A binder for this site on a Streptomyces replication initiation protein has two chemical problems to solve. It must satisfy the backbone hydrogen bonding groups along an exposed strand edge, and it must cover the largely nonpolar helical surface next to that edge.

Target sequence: MSTTTEPIAEETEQVVRPFAAFLQEQSGGQLHDELSTRLHELIEAVRETGKAGAIALKIDVKPIAGTDGRTVTVTDTVTSKVPKTERPKSIFFVDDTGNLSRTDPRQPVITGLREVESAPAPTQPRSAK

Starting binder sequence: SDDDEDLDDFFKDNPGVLKIVADESILEKLEGGELTPEQIAKLLEASAKVQESGAKSAKAQIKAQEEVLESS

Co-folded model of the target and the binder:
Amino acid sequence: MSTTTEPIAEETEQVVRPFAAFLQEQSGGQLHDELSTRLHELIEAVRETGKAGAIALKIDVKPIAGTDGRTVTVTDTVTSKVPKTERPKSIFFVDDTGNLSRTDPRQPVITGLREVESAPAPTQPRSAK
Amino acid sequence: SDDDEDLDDFFKDNPGVLKIVADESILEKLEGGELTPEQIAKLLEASAKVQESGAKSAKAQIKAQEEVLESS
């Protein structure tokens, strides 16, 4: 009865190696370590920002020259898209010379205590054109 | 223009690579990243199955990942 599972040896001839075993062996375990580290970083960033992210793994397999394809090099590449907190947007005015200013350069200066506003930040970025 | 659209563009630009996606809905199942090699392999295999089916969205990937983690 149990021997109907019977020439089990035939099935073992075609056993596909578990992918987890490959992950543990690639780069001497460094691939698994990097995936774990990047996943931890990604999870913390998602928790902090509420935004989604991803990790990508590319495996390149290349036969070694001078063999009949029985010897290969295996290269891994790990990249990630980790979400970040958006910074607040700032509002600037663009003056006649194309520079950015925190104050409207066309607004009349009202006599008062805010004289500093005429020189708070560089008002002439060269990107307007 | 939003986060889901940016992530979907990432998947379009990287066909044939294996991906693990995280958003708020799956964080509890990812256990802070303290996953075994077998669990990481299952997540990556889920990516391959999603690609074989022709799906290329982050939502499809998340669903596949949740299913493999629940069955582990």
């Amino acid at each position: 009865m149990s021997t109907t599972t019977e020439p089990i040896a035939e099935e073992t001839e075609q056993v596909v190696r578990p992918f987890a075993a490959f992950l543990q062996e690639q780069s001497g375990g460094q691939l698994h370590d990097e995936l774990s580290t990047r996943l931890h970083e990604l999870i913390e960033a998602v928790r902090e920002t509420g935004k989604a992210g991803a990790i990508a793994l590319k495996i390149d397999v290349k036969p070694i020259a001078g063999t009949d394809g029985r010897t290969v090099t295996v290269t891994d590449t790990v990249t990630s898209k980790v979400p970040k907190t958006e910074r607040p947007k700032s509002i600037f005015f663009v003056d006649d010379t194309g520079n950015l200013s925190r104050t409207d350069p066309r607004q009349p200066v009202i006599t008062g205590l805010r004289e500093v506003e005429s020189a708070p930040a560089p008002t002439q970025p060269r990107s307007a054109k | 223009s939003d986060d889901d659209e940016d992530l979907d563009d990432f998947f379009k630009d990287n066909p044939g690579v294996l991906k693990i996606v995280a958003d708020e809905s799956i964080l509890e199942k990812l256990e802070g990243g303290e996953l075994t090699p077998e669990q990481i392999a299952k997540l990556l295999e889920a990516s391959a199955k999603v690609q074989e089916s022709g799906a290329k969205s982050a939502k499809a990937q998340i669903k596949a990942q949740e299913e493999v983690l629940e069955s582990s």

The binder is a 72-residue minibinder. Its strand pairs through backbone hydrogen bonds with target G53, I55 and L57. Its first helix lies beside that target strand, while its second and third helices meet the target's helices. All structures and binding effects here are computed predictions rather than measurements. Each step alters the parent sequence, meaning the best design up to that point.

## Step 1: K19Y

Binder K19 sits in the pairing strand, against target A56. For the K19Y variant, the interface is predicted to bind far worse. No reliable bound arrangement emerges, so the tyrosine's contacts are unknown. The position may need lysine's charge or flexibility.

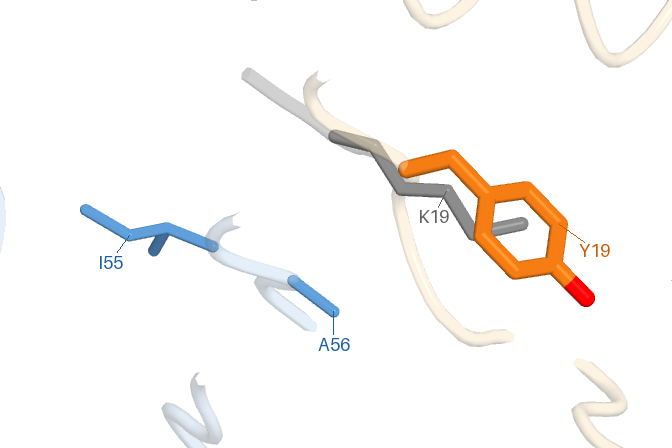
K19Y overlaid on the parent's pose near target I55 and A56, with the old side chain gray, the new one orange and target residues blue. In every panel, a dashed line is a polar contact in that particular model; the text goes by what most predictions agree on, which may be fewer bonds.

## Step 2: K19L

Leucine now replaces the same binder lysine beside target A56. Relative to the parent sequence, K19L greatly weakens the predicted association. Again the complex cannot be modeled with confidence. Leucine is smaller than tyrosine, so ring bulk alone is an unlikely explanation.

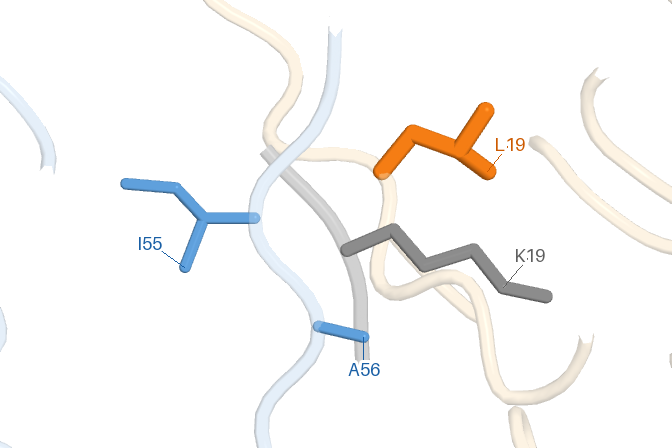
K19L with target I55 and A56.

## Step 3: L7R

Binder L7, in the first helix, rests on target A52 and G53. With L7R, binding is expected to decrease sharply. Arginine keeps A52 but leaves G53. Elsewhere, binder G32 loses its backbone hydrogen bond to target H40, and binder E45 leaves target F19. A long, charged side chain probably covers this small nonpolar patch poorly.

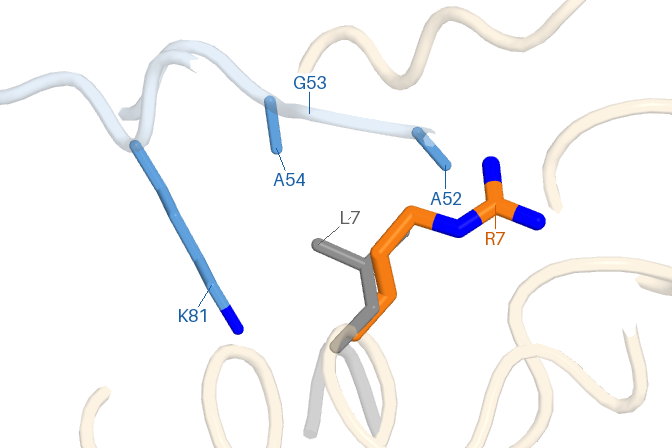
L7R with target A52, G53, A54 and K81.

## Step 4: P37L

Binder P37, in the third helix, touches target Q24 and H32. The P37L variant is predicted to bind far worse. Leucine keeps both partners and adds target L23, but binder L7 leaves target A52, binder E24 leaves target G50, and the hydrogen bond to target H40 disappears. Proline's compact, rigid ring may help position the helix, so that replacing it disturbs distant contacts.

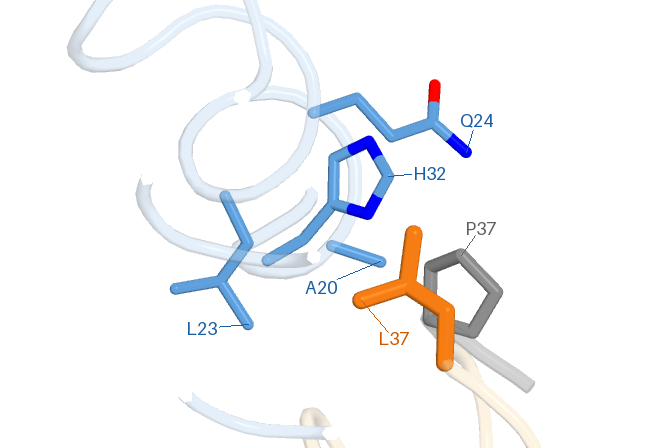
P37L with target A20, L23, Q24 and H32.

## Step 5: L7I

This substitution puts an isomer in place of the binder leucine that covers target A52 and G53. L7I leaves the predicted association about the same, and the parent sequence is retained. Isoleucine touches both residues, suggesting that a nonpolar group of this size suffices. The binder's G32 and E45 contacts vanish just as in step 3, so those losses probably do not explain arginine's result.

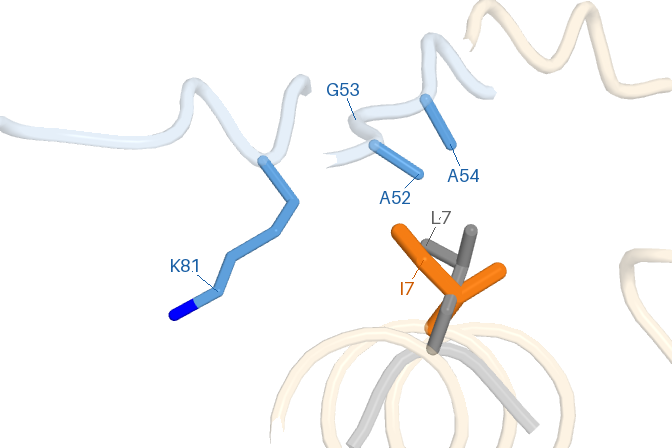
L7I with target A52, G53, A54 and K81.

## Step 6: L27K

Binder L27, in the second helix, lies against target I43, V46 and R47. With L27K, binding is expected to decrease. Lysine still reaches V46 and R47 but loses I43, and the hydrogen bond to target H40 is absent. The likely costs are poorer nonpolar packing and a positive charge near the target's arginine.

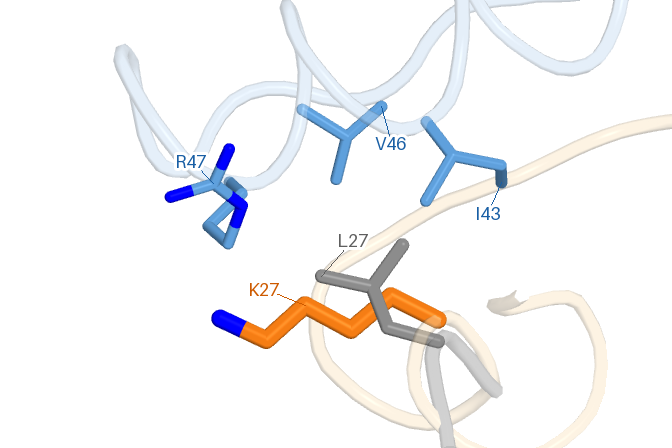
L27K with target I43, V46 and R47.

## Step 7: L18D

Binder L18 touches target F19 and pairs through its backbone with target L57. For L18D, the interface is predicted to bind far worse. The model finds no dependable placement for the binder. Aspartate is a poor strand former, and burying its charge beside a phenylalanine is probably costly.

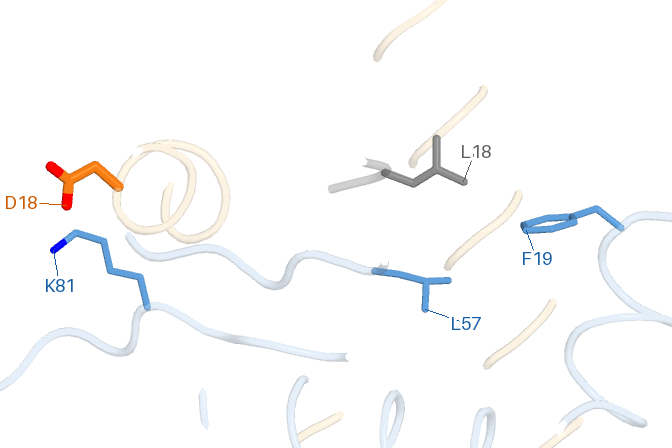
L18D overlaid on the parent's pose, with target F19, L57 and K81.

## Step 8: L30Y

Binder L30, in a loop, leans on target I43. Relative to the parent sequence, L30Y greatly weakens the modeled association. Tyrosine still touches I43, and only the hydrogen bond to target H40 goes missing, as it does with the tolerated L7I. The contacts therefore leave this result unexplained, though the ring may fit awkwardly.

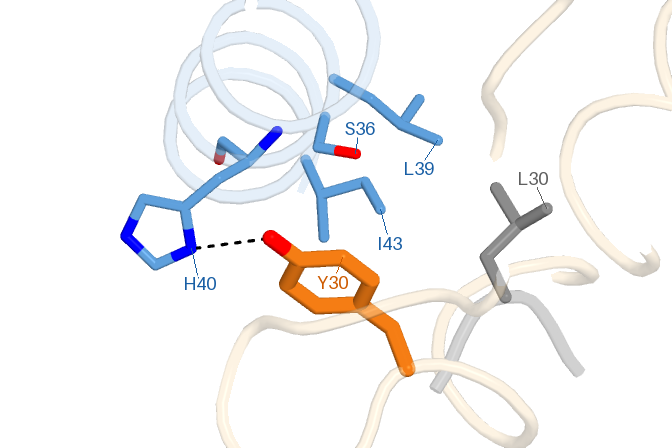
L30Y with target S36, L39, H40 and I43.

## Step 9: I40N

Binder I40, in the third helix, only grazes target L23, H32, L35 and S36. With I40N, binding is expected to fall steeply. No trustworthy complex is obtained. Despite its light contact, isoleucine may support the binder's own core or seal a nonpolar region, roles that a polar amide would fill badly.

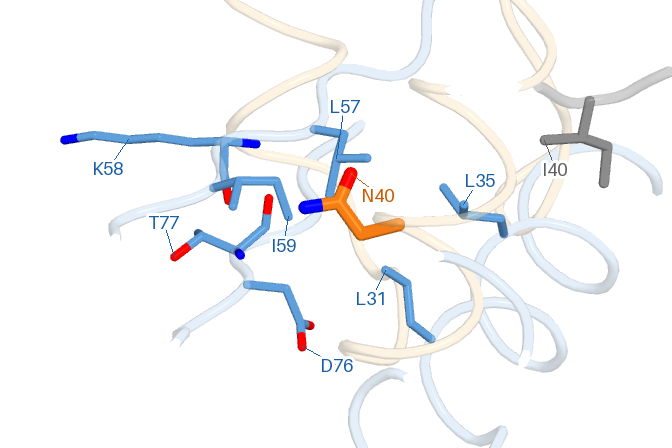
I40N overlaid on the parent's pose, with target residues including L31, L35, L57 and I59.

## Step 10: L27Y

Tyrosine replaces the binder leucine that meets target I43, V46 and R47. The L27Y variant is predicted to bind far worse. Its bound position is uncertain, so new contacts cannot be assigned. Together with the lysine result, this suggests a site suited to compact aliphatic groups.

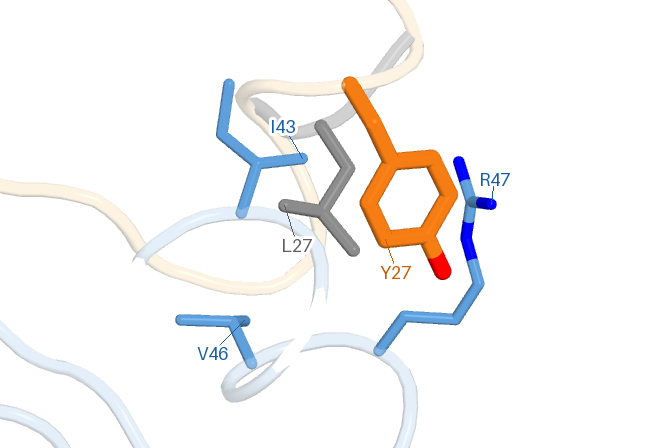
L27Y with target I43, V46 and R47.

## Step 11: L44E

Binder L44, in the third helix, nestles among target F19, L23 and L57. L44E greatly weakens the predicted association. The variant yields no convincing docked structure. Glutamate would presumably have to shed water to enter this hydrophobic cluster, whose side chains offer no compensating charge.

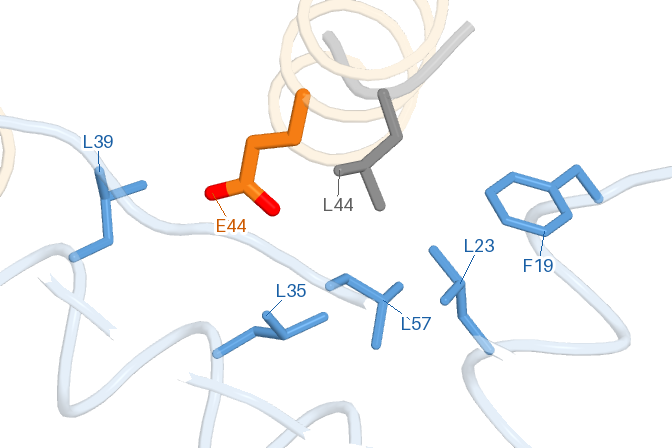
L44E overlaid on the parent's pose, with target F19, L23, L35, L39 and L57.

## Step 12: V17S

Binder V17, in the loop just before the strand, touches target K58. With V17S, binding is expected to increase, and this variant becomes the parent sequence. Serine keeps K58 and adds target A56. Meanwhile binder D3 leaves target K51, binder L44 leaves target L57, and the hydrogen bond to target H40 is lost. A small polar residue may suit the lysine's surroundings or let the loop settle closer, though the contacts alone do not establish why.

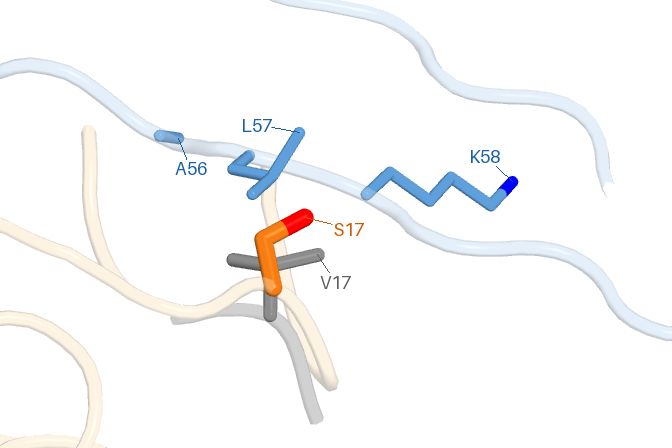
V17S with target A56, L57 and K58.

## Step 13: K19Y

K19Y is tried again, now alongside S17, with binder K19 still resting on target A56. The interface is predicted to bind far worse than that of the new parent sequence. The binder again lacks a credible placement, so the nearby serine apparently does not make tyrosine acceptable.

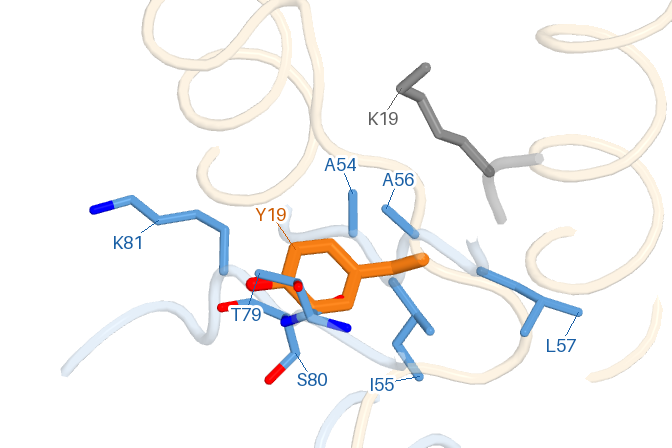
K19Y overlaid on the parent's pose, with target A54 through L57 and T79 through K81.

## Step 14: A22H

Binder A22 touches target L42 and forms a backbone hydrogen bond with target G53. Relative to the parent sequence, A22H greatly weakens the computed association. No bound geometry is well supported. An imidazole ring probably cannot fit where the methyl group sits without pushing the paired strands apart.

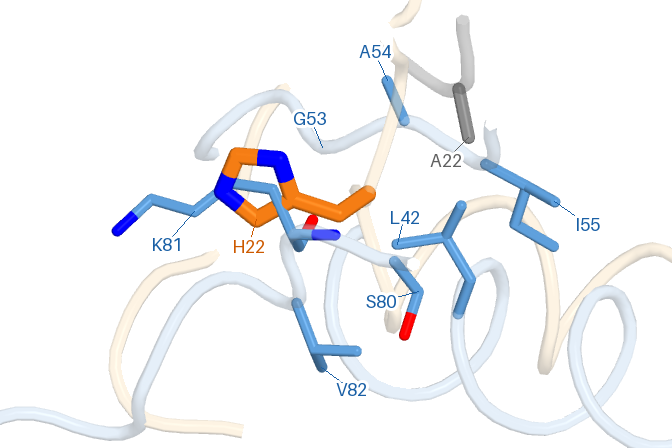
A22H overlaid on the parent's pose, with target residues including L42, G53, A54 and I55.

## Step 15: E24L

In the current parent sequence, binder E24 of the second helix just brushes target V46 and G50. With E24L, binding is expected to stay about level, and the substitution is not carried forward. Leucine settles against G50, while binder E31 gains contact with target I43 and a salt bridge to target R47. These additions bring no clear predicted benefit, perhaps because they lie at the solvent-exposed rim.

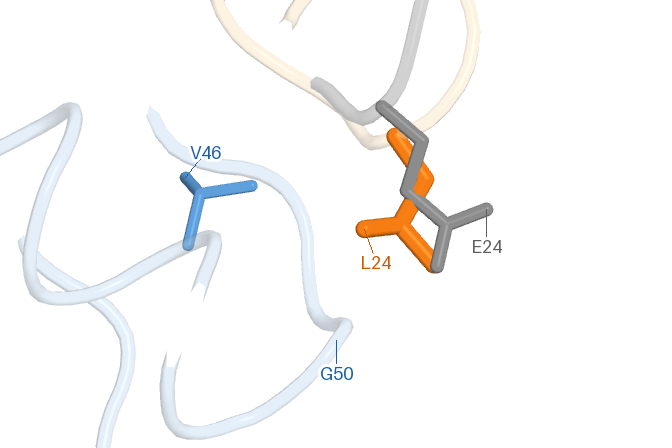
E24L with target V46 and G50.

## Step 16: K19I

Isoleucine, a residue common in strands, replaces the binder lysine next to target A56. The K19I variant is predicted to bind far worse. Once more, the modeling gives no firm pose. Tyrosine, leucine and isoleucine all remove a charge and add bulk near the backbone, and either change could be responsible.

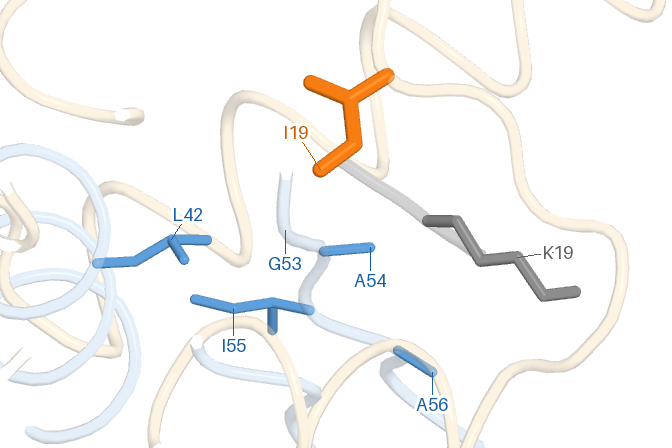
K19I overlaid on the parent's pose, with target L42 and G53 through A56.

## Step 17: L27V

Valine shortens binder L27, which contacts target I43, V46 and R47. L27V strengthens the predicted association and is carried forward. Valine keeps all of these partners, so the contact pattern does not explain the gain. The smaller aliphatic group may let the helices sit together more comfortably, consistent with the poorer predictions for the longer lysine and tyrosine.

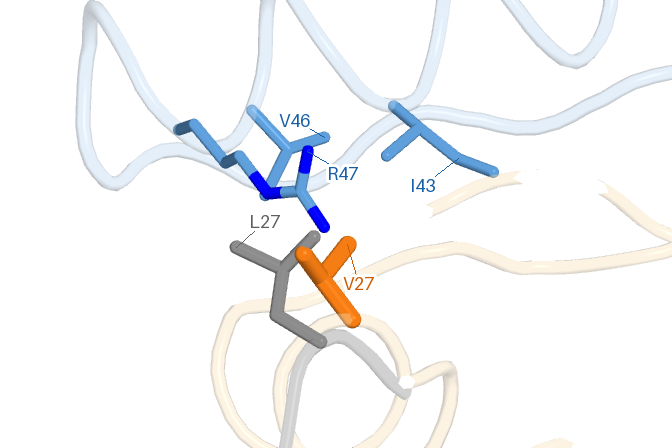
L27V with target I43, V46 and R47.

## The resulting design

The best design is V17S+L27V, which is predicted to bind far better than the starting binder and has a confidently modeled interface.

Final sequence: SDDDEDLDDFFKDNPGSLKIVADESIVEKLEGGELTPEQIAKLLEASAKVQESGAKSAKAQIKAQEEVLESS

In this model, binder S17 touches target K58 but no longer A56, which binder N14 now contacts. Binder F10 spreads over target A54 through A56 and T79 through K81, and binder I20 and I40 both meet target L39.

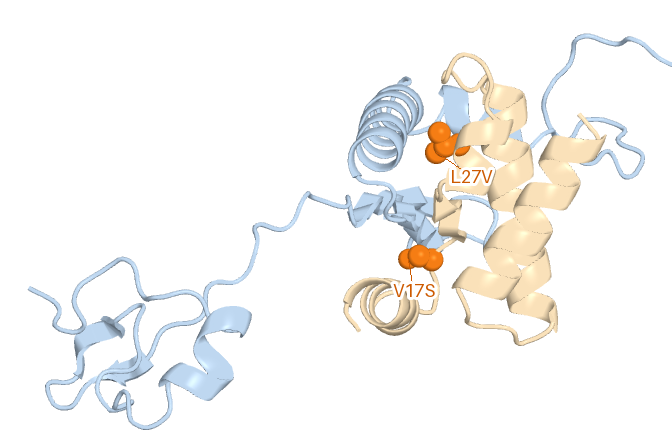
The final complex, with the target pale blue, the binder pale orange and the side chains that differ from the start as orange spheres.

## What this target wants

The predictions favor an intact strand pairing, with binder L18, I20 and A22 hydrogen bonded to target L57, I55 and G53. Along that strand, they favor a hydrophobic side chain at 18 against target F19, a very small one at 22 against target L42, and lysine at 19. Just before it, serine is preferred to valine at 17, beside target K58.

Around the strand, the models favor compact aliphatic packing at binder positions 7, 27, 30, 40 and 44. Leucine or isoleucine serves at 7 over target A52 and G53, and valine is the best residue tried at 27 against target I43, V46 and R47. L30, I40, L44 and P37 are best retained, while 24 accepts either glutamate or leucine.

The predictions argue against charged or polar residues in the hydrophobic patches, rings at 22, 27 or 30, and large uncharged replacements for K19. Extra contacts alone are a poor guide, since both substitutions carried forward make a side chain smaller.